The binder covers a helical stretch near the C-terminus of CopZ, a copper chaperone from Flavobacteriaceae. It is a largely nonpolar surface, with charged side chains along its edges and at its ends.

The target sequence is: MKTEIFVQNVKCGGCGTTISKRLQKLEGVSEVMVDPAEGKIILEHQEEAALDQAPKILKSLGYPLAEVSNSLRDKAKSFVSCGIGRLDKA

The starting design, an 80-residue minibinder, is: HHRKFFKRVFYKVFDALDNVESDDELREFFEELAEIFKENGFEEDFEDIIEAIEEQDLDYLEALLEFVMHLMELMERVLQ

All the structures and binding outcomes here come from computation, and none has been measured.

The binder lays two helices against the target. Helix 1 carries F6, F10, F14 and L17 along a strip formed by the target's L87, I84, V80 and A76. Helix 4 runs beside it, covering the target's L72 and F79. At the margins, binder K7, D18 and E76 form salt bridges with target D88, K77 and R86, respectively. Each step mutates the parent, the best binder so far.

The first step is F6→L + F10→W + Y11→R, and predicted affinity falls. On helix 1, L6 still meets the target's L87, but W10 loses that residue, and R11 gives up the tyrosine's contact with target I84. Thinner coverage of this nonpolar patch is a plausible cause, though no single mutation can be blamed.

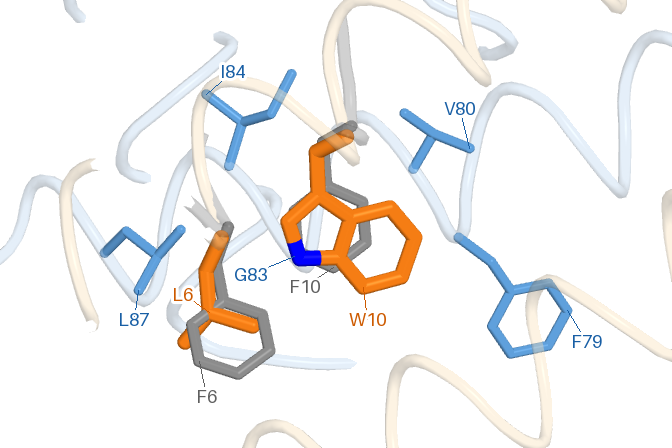
F10→W and F6→L near target V80, G83, I84 and L87, with old side chains in gray, new ones in orange and target residues in blue. Throughout, dashed lines are the polar contacts of just the one model drawn; the text goes by what most predictions agree on, which may be fewer bonds.

F14→L + L61→K also lowers predicted affinity. L14 keeps the target's K77 and V80 but no longer reaches the target's own L61. On helix 4, the new lysine leaves target R73, perhaps through charge repulsion. Binder L65 and V68 also lose target F79, and binder R3 loses its hydrogen bond, so the disturbance spreads along the interface.

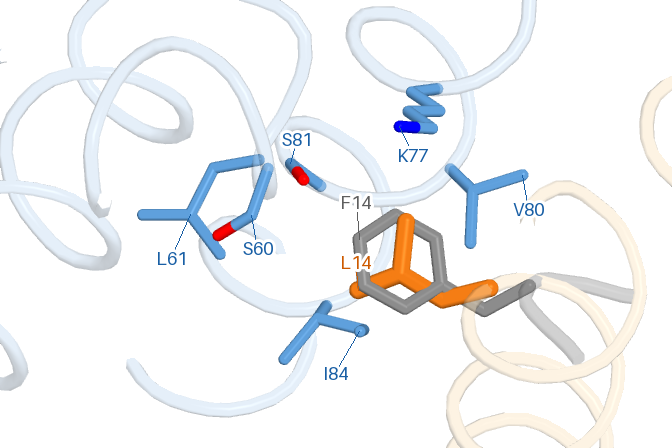
F14→L beside target L61, K77 and V80.

With F10→V + L17→F, predicted affinity falls sharply. The complex can no longer be modelled reliably, so there are no new contacts to read. In the parent, F10 spans target V80, G83, I84 and L87, while L17 sits against A76 and K77. Valine may be too short for the first site, or phenylalanine too bulky for the second.

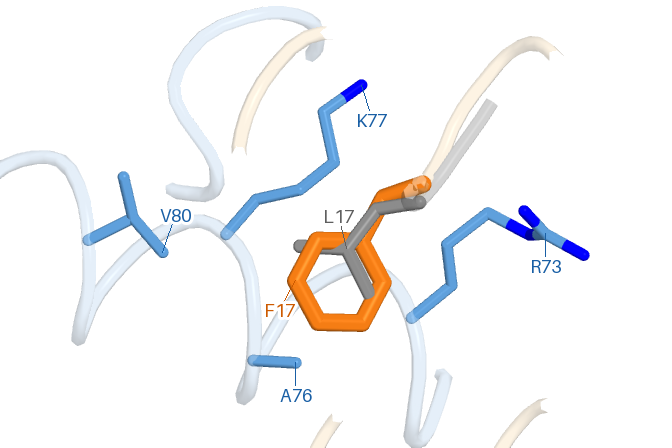
L17→F near target R73, A76, K77 and V80.

Y60→E leaves predicted affinity about where it was. This helix 4 tyrosine only grazes the target's R73, and the glutamate makes no lasting contact despite its complementary charge. The starting design remains the parent.

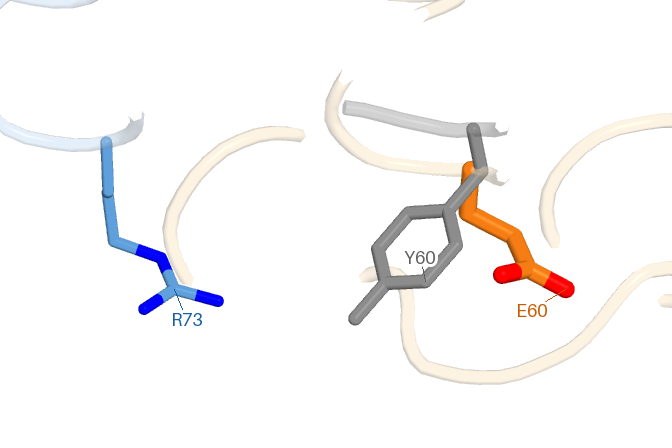
Y60→E near target R73.

F14→Y makes little difference to predicted affinity either. The ring stays against target K77 and V80, and trades its contact with target L61 for a hydrogen bond to the backbone of target S60. The site apparently has room for a hydroxyl, without any net benefit.

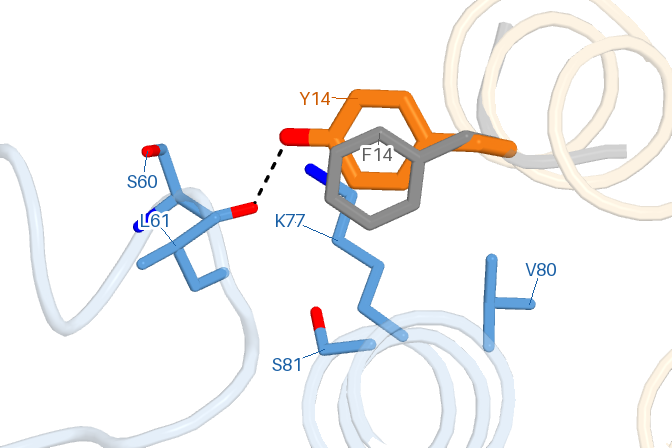
F14→Y with target S60, L61, K77 and V80.

The next step, F6→G + F14→I + V68→M, brings a large fall in predicted affinity, and the binder's placement becomes uncertain. Glycine removes the side chain that covered target L87 and tends to destabilize helices. The other two mutations reshape side chains flanking target V80, so any of them could contribute.

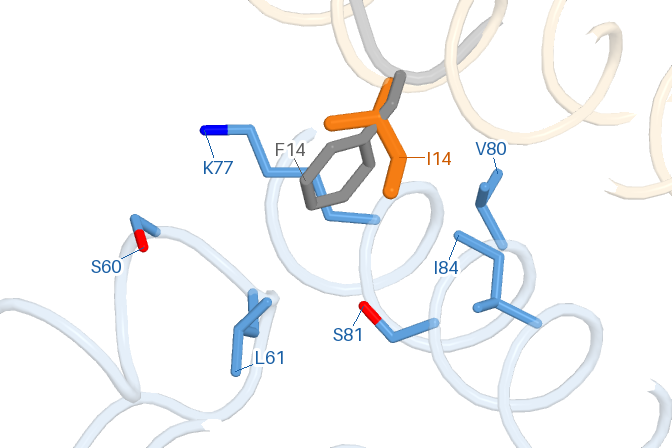
F14→I near target L61, K77 and V80.

After R3→P + D18→E, predicted affinity is essentially unchanged. Proline, at the start of helix 1, loses the arginine's hydrogen bond to the backbone of target L87. E18 preserves the salt bridge to target K77 and lies more closely against that side chain. Either both changes are minor or they offset each other.

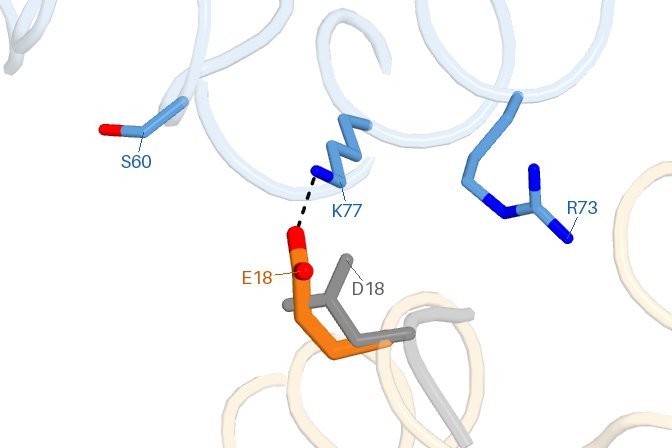
D18→E with target S60, R73 and K77.

Y11→K + F14→M + M72→H raises predicted affinity, and this design becomes the parent. K11 only brushes target I84, and M14 keeps K77 and V80 while losing target L61. On helix 4, H72 gives up the methionine's packing against target G83 and R86 for light contact around F79, C82 and G83. Binder V68 gains target A76. Flexible methionine at 14 might let the helices settle better, but these mostly lighter contacts do not explain the gain, and the credit belongs to the set.

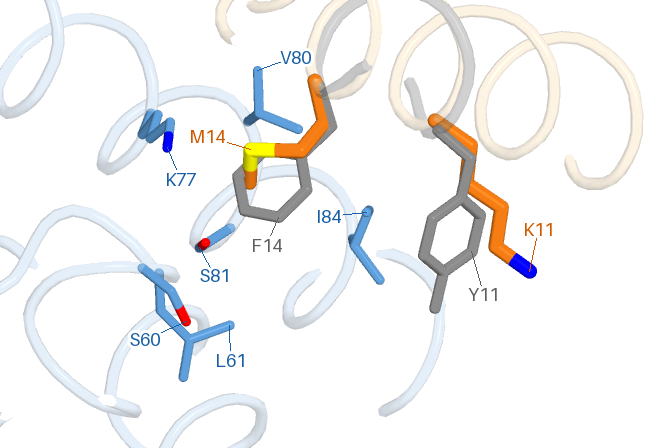
F14→M and Y11→K near target K77, V80 and I84.

With K4→E + K11→H + H72→L, predicted affinity holds steady. Position 4 stays clear of the target with either charge. H11 restores packing against target I84 and L72 of the binder rests on target F79, while binder V68 loses target A76. Firmer contact at 11 and 72 brings no net gain here.

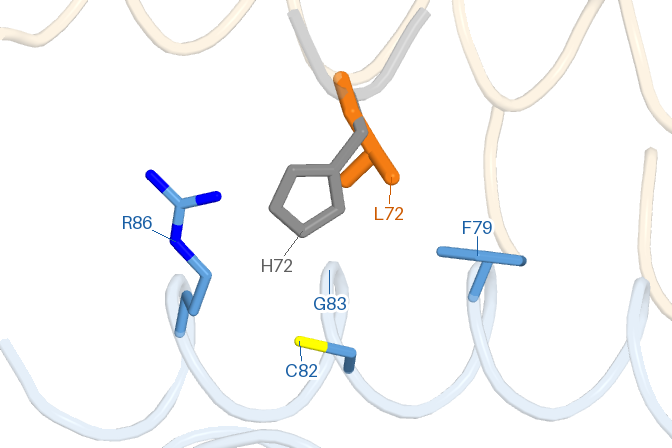
H72→L beside target F79, C82, G83 and R86.

Next comes V13→L + L65→H, and predicted affinity rises, making this the new parent. L13 has less contact with target V80 than the valine did. H65 keeps target A76 and exchanges F79 for the target's L72, which binder L61 now reaches too. Binder H72 gains a hydrogen bond to the backbone of target F79. Helix 4 may simply be better seated, although the two mutations cannot be separated.

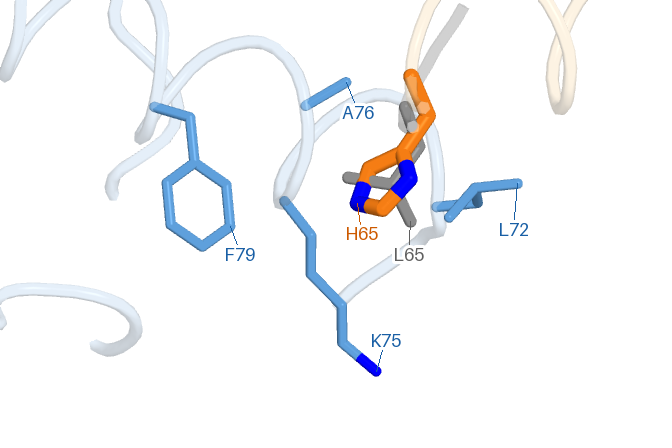
L65→H among target L72, K75, A76 and F79.

F10→N + E76→S sends predicted affinity down. The small, polar asparagine retains target V80 and I84 but loses G83 and L87. Serine, on helix 4, cannot replace the salt bridge to target R86, and binder H72 loses its hydrogen bond. Both the nonpolar center and the charged margin probably suffer.

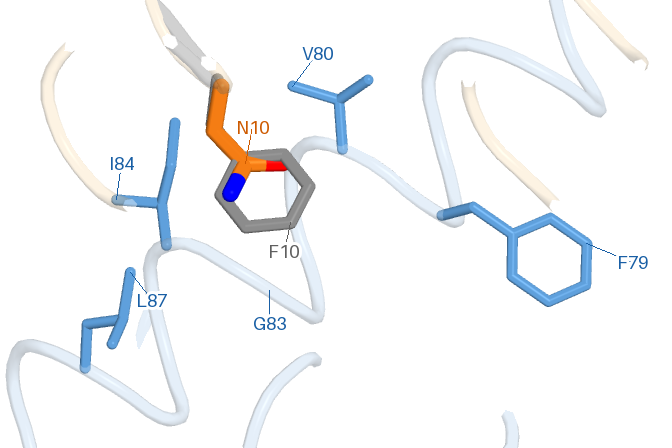
F10→N over target V80, G83, I84 and L87.

F10→A, on its own, causes a steep fall in predicted affinity. Alanine reaches only the target's I84, letting go of V80, G83 and L87. Glycine has no side chain, so G83 leaves a hollow among its nonpolar neighbors, and phenylalanine seems well shaped to fill it. That reading fits the earlier falls with tryptophan, valine and asparagine, though each came with other mutations.

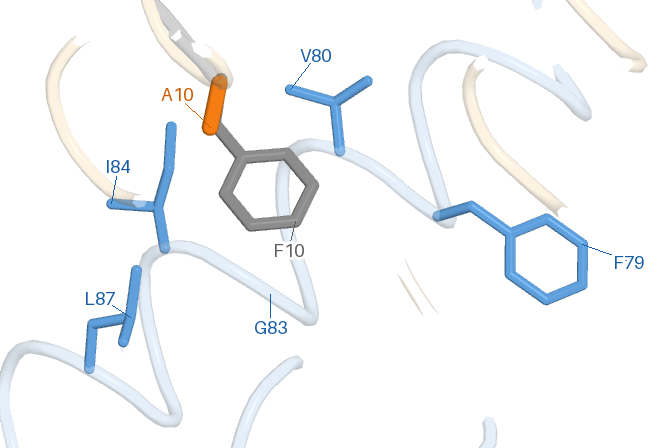
F10→A over target V80, G83, I84 and L87.

For M14→D + L61→D + E76→W, predicted affinity again falls a long way. D14 forms a salt bridge with target K77, but it also puts a charge against nonpolar V80. D61 loses target R73 and hardly reaches target L72, while W76 forfeits the salt bridge to R86. The new ion pair probably cannot repay the lost packing, the lost bridge and the cost of stripping water from a carboxylate.

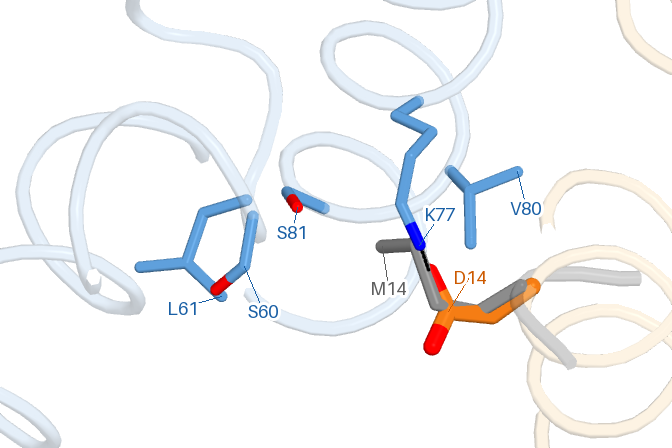
M14→D beside target K77, V80 and S81.

E44→D + L61→V has no clear effect on predicted affinity. Position 44, on helix 3, makes no stable contact with the target. V61 keeps both target L72 and R73, suggesting that a smaller side chain serves here if it stays nonpolar.

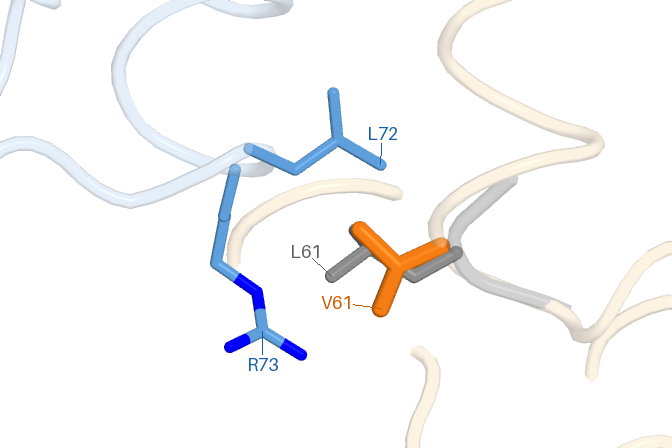
L61→V against target L72 and R73.

With V68→I, predicted affinity stays level. Isoleucine keeps target F79 and V80, and its extra carbon reaches A76. This part of helix 4 can evidently accept a little more bulk, but valine appears sufficient.

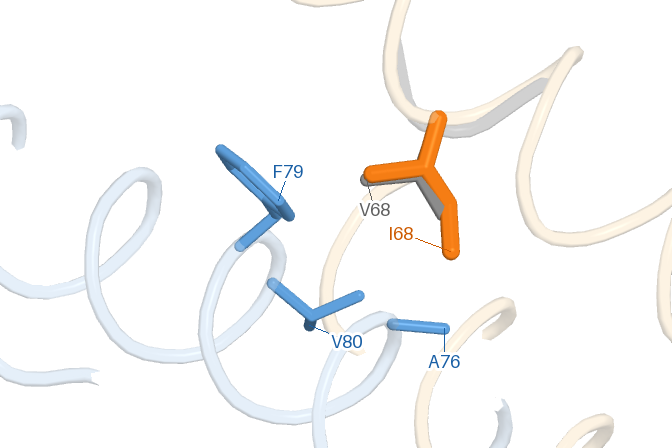
V68→I with target A76, F79 and V80.

H1→S increases predicted affinity and is carried into the parent. Neither residue makes a persistent contact with the target from this N-terminal loop, so the interface offers no explanation. Serine often caps the start of a helix, but such a role here is only a guess.

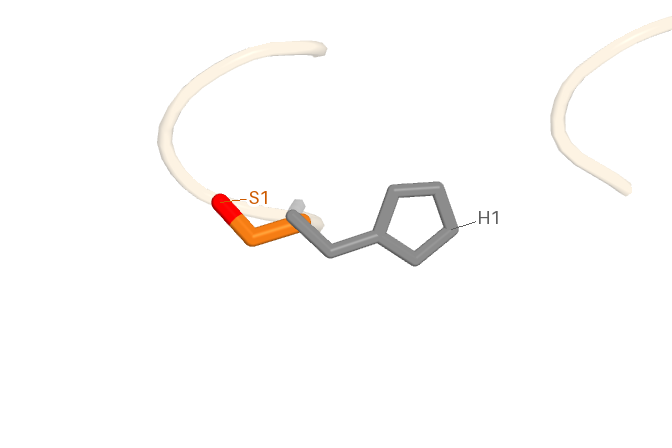
H1→S, with no target residue close enough to be drawn.

L13→I + L17→N + L61→N produces a large fall in predicted affinity, with no dependable model of the complex. In the parent, L17 lies against target A76 and K77 and makes a backbone hydrogen bond to R73, while binder L61 covers target L72 and R73. Making both leucines polar plausibly undoes this end of the interface, though I13 may contribute too.

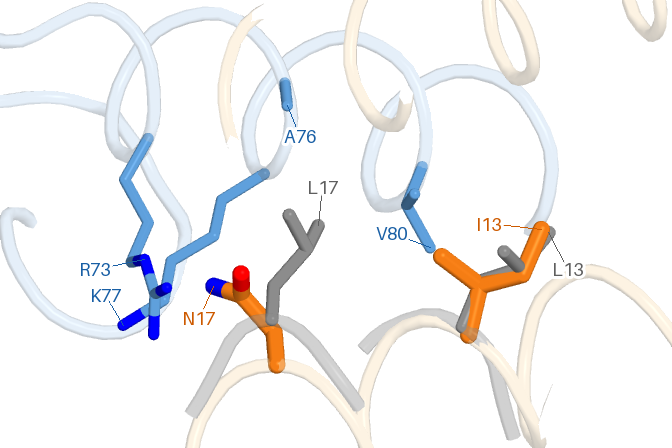
L17→N and L13→I near target R73, A76, K77 and V80.

L13→M leaves predicted affinity much the same. Methionine, like leucine, only skims target V80, so this helix 1 position seems to lie at the fringe of the interface.

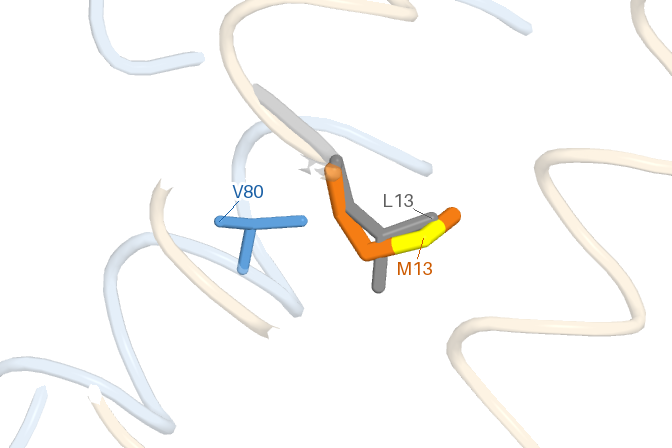
L13→M near target V80.

The best design overall carries H1→S + Y11→K + V13→L + F14→M + L65→H + M72→H. Its predicted affinity is far higher than that of the starting design, and its interface is modelled with confidence.

Its sequence is: SHRKFFKRVFKKLMDALDNVESDDELREFFEELAEIFKENGFEEDFEDIIEAIEEQDLDYLEALHEFVMHLHELMERVLQ

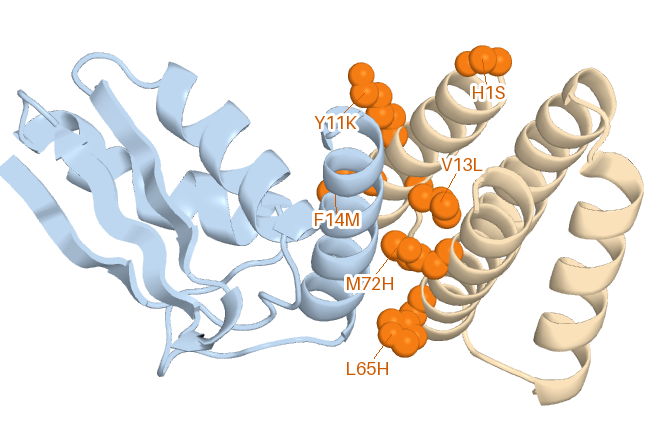
The final complex, with the target in pale blue, the binder in pale orange and side chains that differ from the start as orange spheres.

For this target, the predictions favor a nonpolar center with polar contacts around it. The clearest preference is phenylalanine at binder position 10, over target G83 and between V80, I84 and L87. Around it, the best design keeps F6 and M75 on target L87, and L17 on A76 and K77. Binder position 14 suits methionine or an aromatic ring against target V80. Position 61 accepts leucine or valine beside target L72 and R73, and position 68 accepts valine or isoleucine against F79 and V80.

Toward the edge, the favored combinations put histidine at binder positions 65 and 72, the latter hydrogen-bonding to the target backbone. They also retain binder K7, D18 and E76 opposite target D88, K77 and R86. Binder positions 11, 13 and 60 appear more forgiving.

Above all, the predictions argue against shrinking F10. With less certainty, since these mutations came in groups, they also disfavor glycine at binder position 6, a charge at 14, polar or charged residues at 61, replacing L17, and giving up the acid at 76.